This site asks a binder to do two things at once. Much of the target's surface here is greasy and aromatic, which rewards well-fitted nonpolar side chains. Scattered through it are acidic groups, tyrosine hydroxyls and exposed strand backbone, which penalize a binder that covers them without offering a polar partner. The target is a bacterial SnoaL-like domain-containing protein, and the binder is a 66-residue minibinder. Nothing here was measured: the structures are models, and the effects on binding were predicted by scoring those modelled interfaces.

Target sequence: MLVAYREALVARDEAAMRALFRADSLVFENGKAEGSFAQYMEHHLGPELGEITEFTFSNPTVNVRMAGHVALGHETYRYRIALTDGRVIERDGVATSVLTHEDGVWKIVQYHSSSRAPRPN

Starting binder: SEEEEEEEEASRLYSEALEKFSENGGNPSAIRPLLRAWRESDNPEIQAVFVLVAMFIFMFSFSASS

Backbone model:
């Protein structure tokens, strides 16, 4: 029941996510060129959403610089994901992005993220 | 200065969305109405932040591996 509800939400959210990327977008992660977002989703789907028991962010920051119909973004954050099998993933992450404004909507054309083991402040 | 105010508002909304997502145990549906409102905002920085928040949350919801 709850799992089926979450799966329906995920499926709908996935279609909405695909709409936020241009078809020719490029995704890069941790030194890998992942191709378009559609290709990334086909190759990098992680654990099922029903397996996540905790997903939190600490110290998130974002900066977006507007240049006409182009936006340049960068983000920093710490995230923690706990899974039902007892694994805990905690990482310090950064991301940079390029967005373009087309037909009244912003779409991602390039996204690059990476993470490393959390560092003490 | 108007651009500085818009940037500060966008940054605050970004942090607020991630905090609200965290408070609800990492459930993207808890912030979907906020994301929809932001997509329809007249402020282009807020629109761009909406895209980044939506992408970020759903990508991490699909991928927990290194």
């Amino acid at each position: 029941m709850l799992v089926a509800y979450r799966e329906a939400l995920v499926a709908r959210d996935e279609a909405a996510m695909r709409a936020l990327f241009r078809a020719d977008s490029l995704v890069f992660e941790n030194g890998k060129a992942e191709g378009s977002f559609a290709q990334y989703m086909e190759h990098h789907l992680g654990p099922e959403l029903g397996e996540i028991t905790e997903f939190t962010f600490s110290n998130p920051t974002v900066n977006v610089r507007m240049a006409g119909h182009v936006a340049l973004g960068h983000e920093t954050y710490r995230y923690r994901i706990a899974l039902t099998d007892g694994r805990v993933i905690e990482r310090d992450g950064v991301a940079t992005s390029v967005l373009t404004h087309e037909d009244g909507v912003w779409k991602i054309v390039q996204y690059h993220s990476s993470s490393r083991a959390p560092r003490p402040n | 200065s108007e651009e500085e105010e818009e940037e500060e508002e966008a940054s605050r909304l970004y942090s607020e969305a991630l905090e609200k997502f965290s408070e609800n145990g990492g459930n993207p549906s808890a912030i979907r109405p906020l994301l929809r409102a932001w997509r329809e905002s007249d402020n282009p920085e807020i629109q761009a932040v909406f895209v980044l928040v939506a992408m970020f949350i759903f990508m991490f919801s699909f991928s927990a591996s290194s």

Each variant below was built on the running best, which at first is the starting binder.

## Variant 1: positions 14, 56 and 64

Tyr14Arg + Phe56Trp + Ala64Val is predicted to be deleterious, so the start was kept. Binder Tyr14, on helix 1, had covered target Pro60, Thr61 and Val62 and hydrogen-bonded to Glu75. Phe56, on helix 3, sat against target Phe57 and Tyr77, and Ala64, in the tail, against Ile81. The variant's pose was too uncertain to read new contacts. Losing the Tyr14 ring may have hurt, but the three mutations can't be separated.

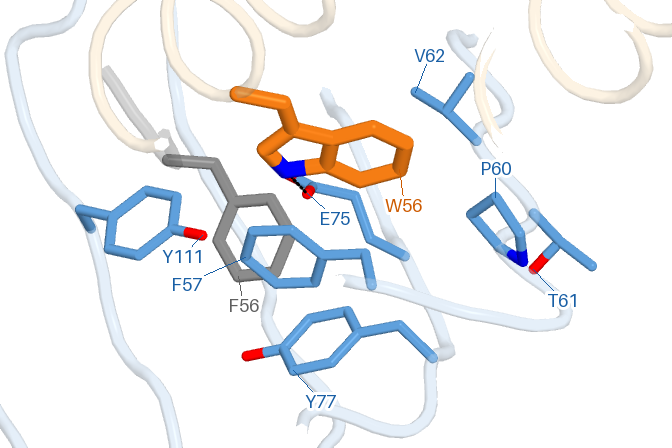
Close-up of Phe56Trp, with the old side chain in gray, the new one in orange and target residues, including Phe57, Glu75 and Tyr77, in blue. The close-ups each come from a single predicted structure, whose polar contacts are dashed; the discussion ignores those that don't recur across predictions.

## Variant 2: positions 18, 26 and 62

Leu18Pro + Gly26Leu + Phe62Gln is computed to be strongly unfavorable and was dropped. Binder Leu18 had rested on target Phe57 and Pro60, and Phe62 on Val10, Met41 and Leu45, while loop residue Gly26 only grazed Phe55. Again no dependable pose emerged. A likely contributor is the proline, which tends to break a helix when placed inside one.

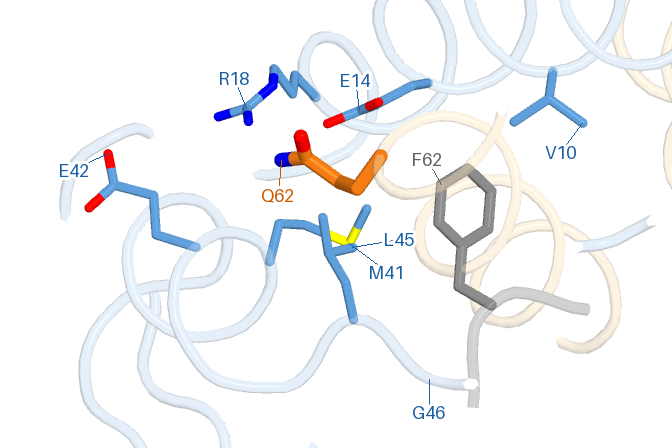
Close-up of Phe62Gln, laid onto the earlier design's pose, near target Val10, Met41 and Leu45.

## Variant 3: positions 7, 15 and 26

Glu7Gln + Ser15Lys + Gly26Phe is predicted to be neutral, and the running best stayed as it was. Glu7 had hydrogen-bonded to target Asn63; the Gln7 side chain instead bonded to the backbone of Val62 and Val64. Lys15 lay against target Pro60, and Phe26 against Ile52 and Phe55. Elsewhere, binder Ser22 lost its hydrogen bond to the Phe57 backbone and Val51 lost Trp106, so gains and losses may have cancelled.

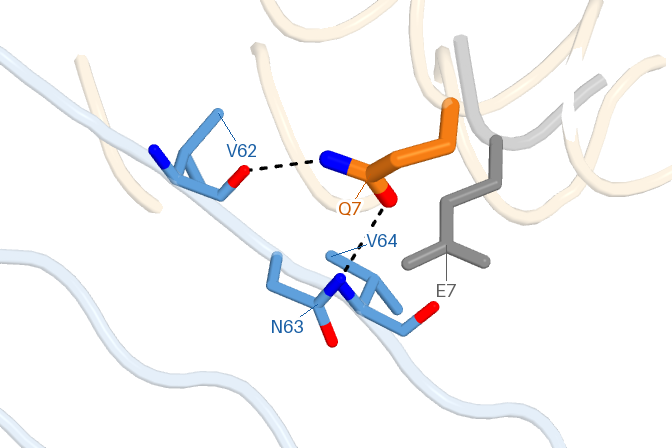
Close-up of Glu7Gln beside target Val62, Asn63 and Val64.

## Variant 4: positions 11, 18 and 28

Ser11Thr + Leu18Tyr + Pro28Leu is computed to be unfavorable, and it was not carried forward. Only Leu18 had held substantial contacts, with target Phe57 and Pro60; Ser11 and Pro28 sat lightly near Val62 and Asp13. The new pose was unreliable, so its contacts can't explain the result. Tyrosine may simply be too large for leucine's place.

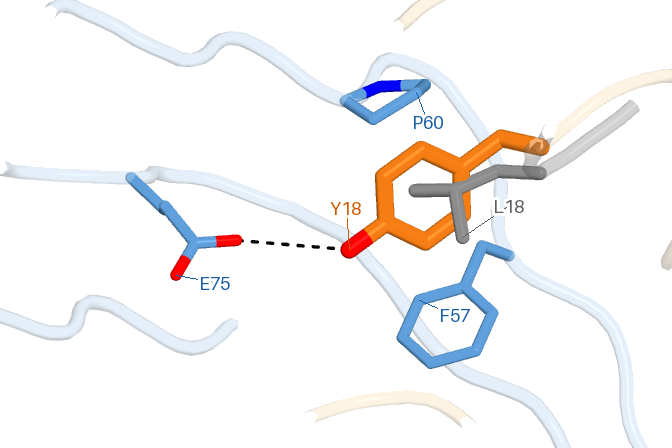
Close-up of Leu18Tyr near target Phe57, Pro60 and Glu75.

## Variant 5: positions 44, 58 and 61

Pro44Met + Phe58His + Ser61Phe is predicted to be neutral, leaving the start in place. Met44 moved from target Met66 to His101 and Trp106, with its backbone hydrogen-bonding to Trp106. His58 touched Met17, Phe37 and Met41, where Phe58 had touched Asp13 and Met17. Phe61 gained Leu49 and Ile52. The contacts look richer, and they don't explain why no benefit was predicted.

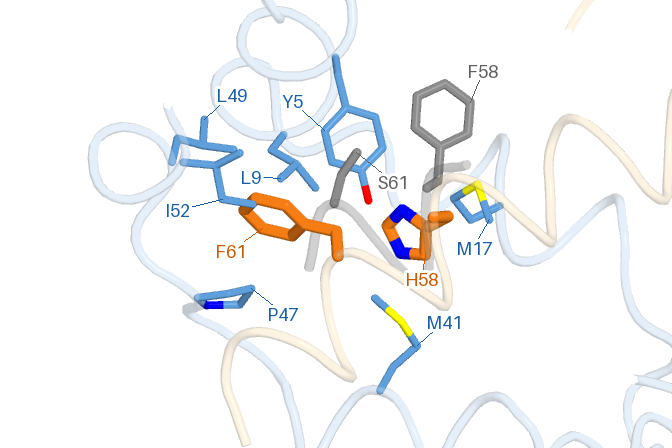
Close-up of Phe58His and Ser61Phe, with target residues including Met17, Met41, Leu49 and Ile52.

## Variant 6: positions 14, 55 and 61

Tyr14Gln + Met55Trp + Ser61Met is predicted to be highly deleterious and was discarded. Met55, on helix 3, had filled a space lined by target Met17, Phe21, Ile108 and Tyr111. Tyr14 had its contacts around Pro60 and Glu75, and Ser61 made only light ones. No trustworthy pose came back. Glutamine, like the arginine tried earlier, lacks the Tyr14 ring, which may matter, though bulky Trp55 is also a suspect.

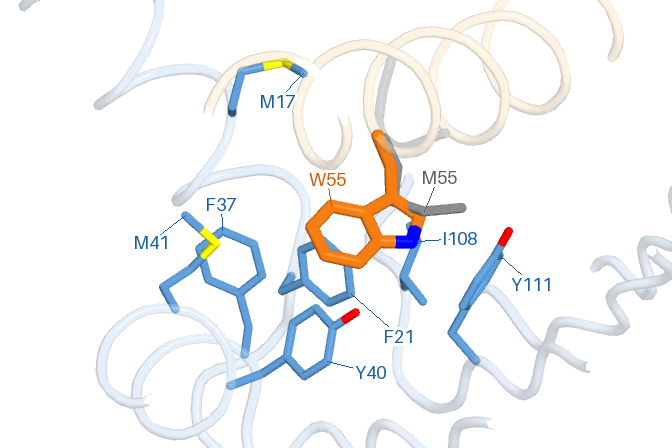
Close-up of Met55Trp among target residues including Met17, Phe21, Ile108 and Tyr111.

## Variant 7: position 60

Phe60Leu, made alone, is computed to be strongly favorable and became the running best. On helix 3, Phe60 had pressed against target Phe55, Tyr77 and Tyr79; Leu60 kept Phe55 and Tyr79 and exchanged Tyr77 for Phe57. As the only mutation, it owns the effect. The smaller side chain probably fits better among these crowded rings.

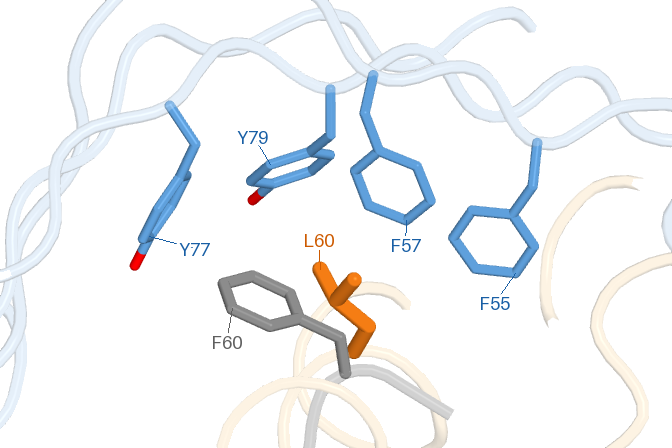
Close-up of Phe60Leu with target Phe55, Phe57, Tyr77 and Tyr79.

## Variant 8: positions 54, 58 and 62

Ala54Gly + Phe58Leu + Phe62Tyr is predicted to be highly deleterious against the Leu60 design, which was retained. Leu58 kept target Met17 and Met41 but lost Phe37. Tyr62 gained a hydrogen bond to Glu14 and left Val10, His44 and Pro47 for Met41, Leu45 and Gly46. Gly54 had the same slight contacts as Ala54, but glycine makes a helix more flexible, which may have contributed.

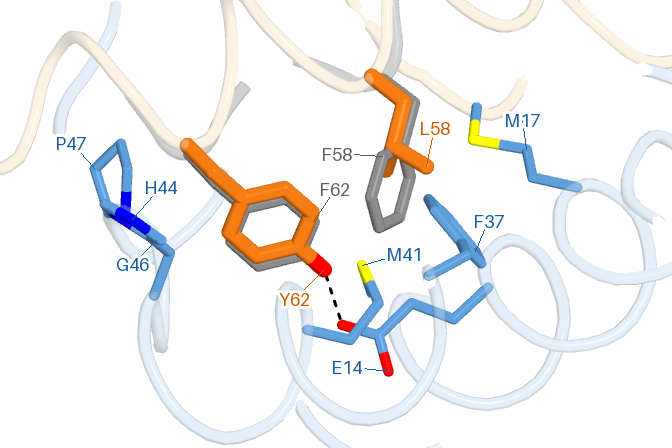
Close-up of Phe62Tyr and Phe58Leu, with target residues including Glu14, Met17, Phe37 and Met41.

## Variant 9: positions 45, 64 and 65

Glu45Ile + Ala64Leu + Ser65Phe is computed to be neutral, so nothing was carried forward. Ile45 sat on target Met66 instead of Val64. Leu64 reached Leu49, Phe55 and Ile81, and Phe65 reached Leu2, Arg6 and Ile52. Ser65, however, had hydrogen-bonded to the Glu48 backbone, and losing that may have offset the added nonpolar contact.

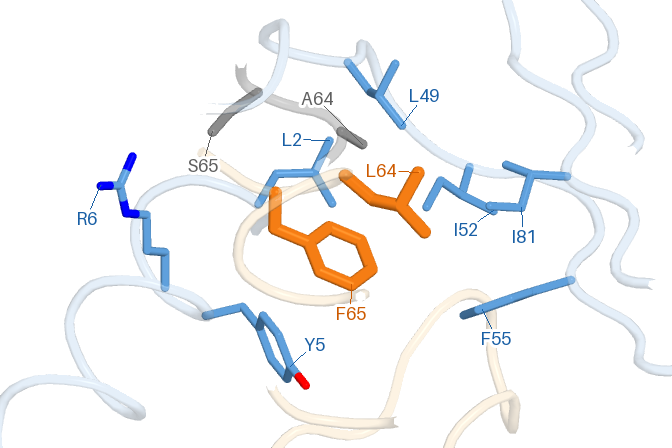
Close-up of Ser65Phe and Ala64Leu, with the old binder laid onto the new pose, near target Leu2, Arg6, Ile52 and Ile81.

## Variant 10: positions 7, 56 and 66

Glu7Gln + Phe56Arg + Ser66Gln is predicted to be beneficial and became the running best. Arg56 still lay over target Phe57 and Tyr77, and added a salt bridge with Glu75 and hydrogen bonds to Tyr77 and Tyr111. Gln7 bonded to the backbone of Val62 and Val64, where Glu7 had held no steady contact, and Gln66 touched His44. The binder also shifted. Arginine's charge complements Glu75, a plausible part of the gain, but credit is shared.

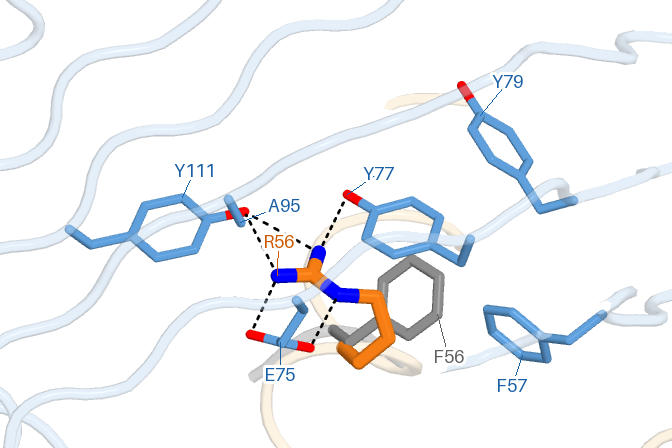
Close-up of Phe56Arg with target residues including Phe57, Glu75, Tyr77 and Tyr111.

## Variant 11: positions 7, 55 and 58

Gln7Glu + Met55Phe + Phe58Met is computed to be unfavorable, and the running best stood. Glu7 lost both backbone hydrogen bonds, which may be part of the cost. Phe55 exchanged target Phe21 for Phe37, while Met58 gave up Ala11 and Met41 for Leu9. A new salt bridge between binder Arg32 and target Asp13 did not make up for the changes.

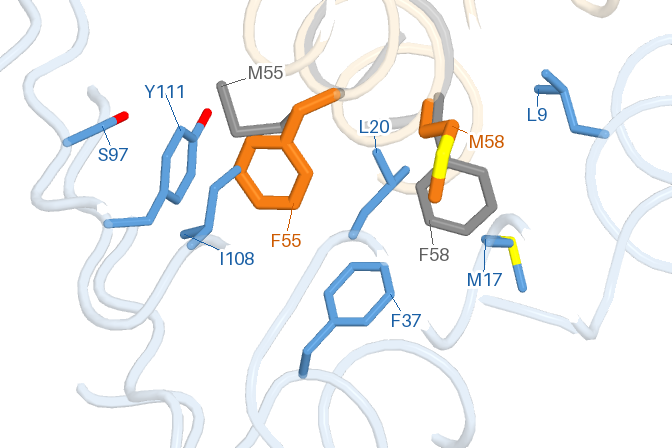
Close-up of Phe58Met and Met55Phe with target residues including Leu9, Met17, Phe37 and Ile108.

## Variant 12: positions 7, 11 and 58

Gln7Leu + Ser11Leu + Phe58Met is predicted to be highly deleterious and was rejected. Leu11 gained target Val62, but Leu7 cannot hydrogen-bond through its side chain and kept only a faint contact with Val64. Met58 held Met17 and lost Phe37. The binder also shifted, and Gly25 lost its backbone pairing with target Phe55. Loss of polar pairing along the strand may be involved.

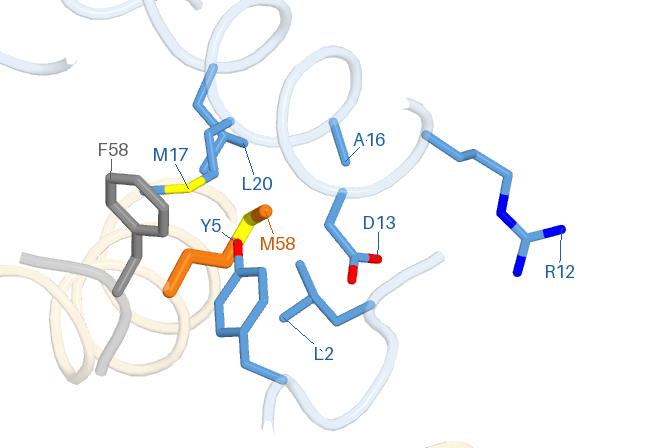
Close-up of Phe58Met with target residues including Asp13, Met17 and Leu20.

## Variant 13: position 25

Gly25Tyr, made alone, is computed to be strongly unfavorable, so glycine remained. In the loop after helix 1, Gly25 had shared a backbone-to-backbone hydrogen bond with target Phe55. Tyr25 lost it and only skimmed Thr53 and Phe55. There is probably no room here for a large side chain.

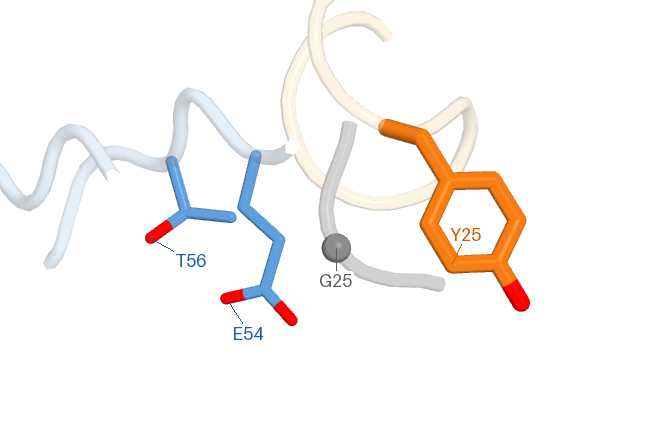
Close-up of Gly25Tyr near target Glu54 and Thr56.

## Variant 14: positions 58, 61 and 63

Phe58Tyr + Ser61Val + Ser63Arg is predicted to be deleterious, and it was set aside. Tyr58 hydrogen-bonded to the Leu9 backbone but lost target Phe37 and Met41. Val61 sat on Ile52 and Phe55. Arg63 formed a salt bridge with Glu29 and bonds to Tyr79 and Ser115, replacing Ser63's bonds to Glu29 and Tyr40. These contacts don't clearly explain the loss.

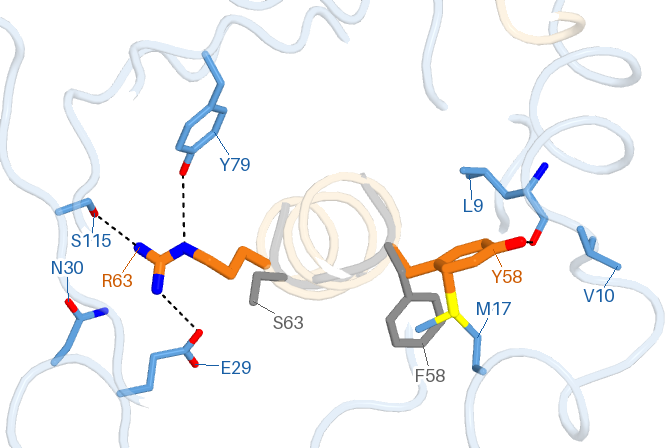
Close-up of Phe58Tyr and Ser63Arg with target residues including Leu9, Met17, Glu29 and Tyr79.

## Variant 15: positions 45, 48 and 65

Glu45Tyr + Ala48Val + Ser65Gln is computed to be favorable and became the running best. On helix 3, Tyr45 settled on target Val64 and Met66, which Glu45 had only brushed. Val48 kept Trp106 and added Val64, Ala71 and Leu99. Gln65 made only light contacts. More nonpolar surface against a nonpolar patch is the likely reason, though the mutations were not tested apart.

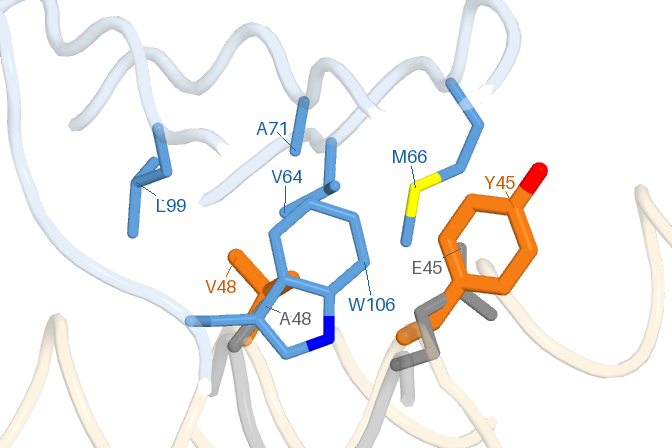
Close-up of Ala48Val and Glu45Tyr with target Val64, Met66, Ala71, Leu99 and Trp106.

## Variant 16: positions 18, 19 and 59

Leu18Met + Glu19Val + Met59Phe is predicted to be deleterious, so it went no further. Met18 kept target Phe57 and Pro60, and Phe59 kept Phe37, Tyr40 and Tyr111 while adding Val27. Val19, however, lost Glu19's contact with Pro60, perhaps because it is shorter. That is a modest change, and the contacts explain the result only in part.

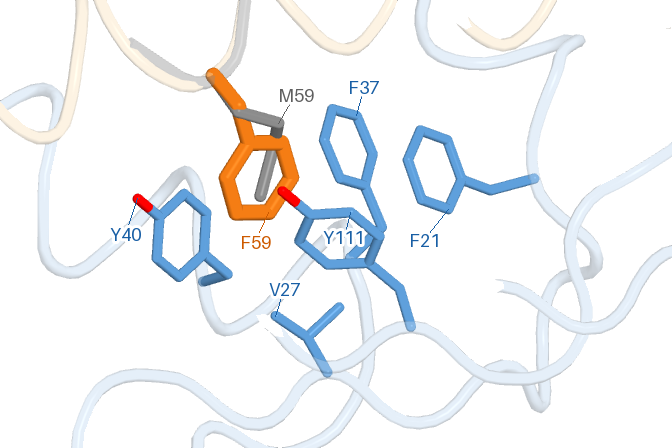
Close-up of Met59Phe with target Phe21, Val27, Phe37, Tyr40 and Tyr111.

## Variant 17: positions 7, 21 and 52

Gln7Ser + Phe21Ile + Leu52Lys is computed to be strongly unfavorable and was not adopted. Lys52 gained a salt bridge with target Glu75 and a hydrogen bond to Ser97. Against that, Ser7 lost the bond to the Val64 backbone, Ile21 had little left of Phe21's contact with Phe55 and Phe57, and Gly25 lost its backbone bond to Phe55. Losing the Phe21 ring is a plausible cause.

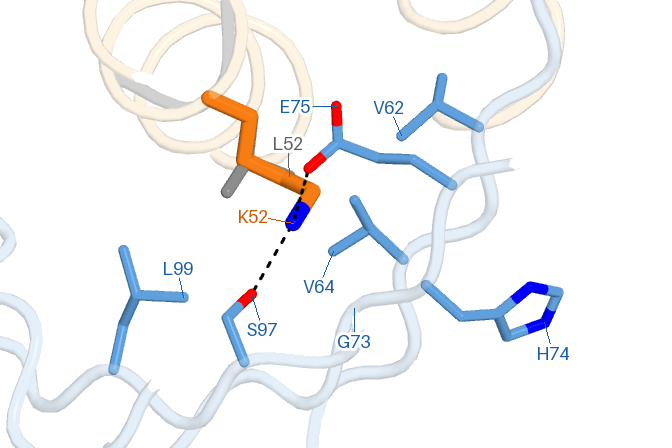
Close-up of Leu52Lys with target residues including Val62, Glu75, Ser97 and Leu99.

## The overall best

The best design is the one from variant 15, carrying Glu7Gln, Glu45Tyr, Ala48Val, Phe56Arg, Phe60Leu, Ser65Gln and Ser66Gln. It is predicted to bind far better than the start.

Final binder: SEEEEEQEEASRLYSEALEKFSENGGNPSAIRPLLRAWRESDNPYIQVVFVLVAMRIFMLSFSAQQ

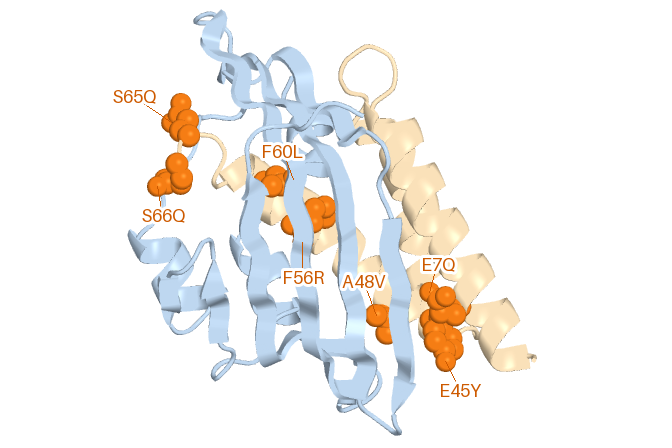
The whole final complex, target in pale blue and binder in pale orange, with side chains that differ from the start as orange spheres.

## What this target wants from a binder

The firmest lessons come from the two mutations tested alone: the predictions favor leucine at binder position 60, against target Phe55, Phe57 and the neighboring tyrosines, and glycine at 25, where the backbone meets Phe55.

The rest is less certain, because mutations came in groups. On helix 1, the predictions favor keeping Tyr14 over target Pro60 and Glu75, Leu18 on Phe57 and Pro60, and Phe21 on Phe55 and Phe57. Position 7 seems to want a side chain that can hydrogen-bond to the strand backbone: glutamine appeared in a neutral and a beneficial variant, while replacing it with Glu, Leu or Ser always accompanied a loss.

On helix 3, Arg56 suits the spot by Glu75 and the tyrosines, and nonpolar contact from Tyr45 and Val48 suits the patch around Val64 and Trp106. Met55, Phe58 and Phe62 are best left alone; of their replacements, only His58 came through in a neutral variant, and none in a beneficial one.

The predictions advise against proline or glycine within the helices, bulk at position 25, and trading an established aromatic contact for a new polar one. Nor is a longer list of contacts enough: several variants gained them with no predicted benefit.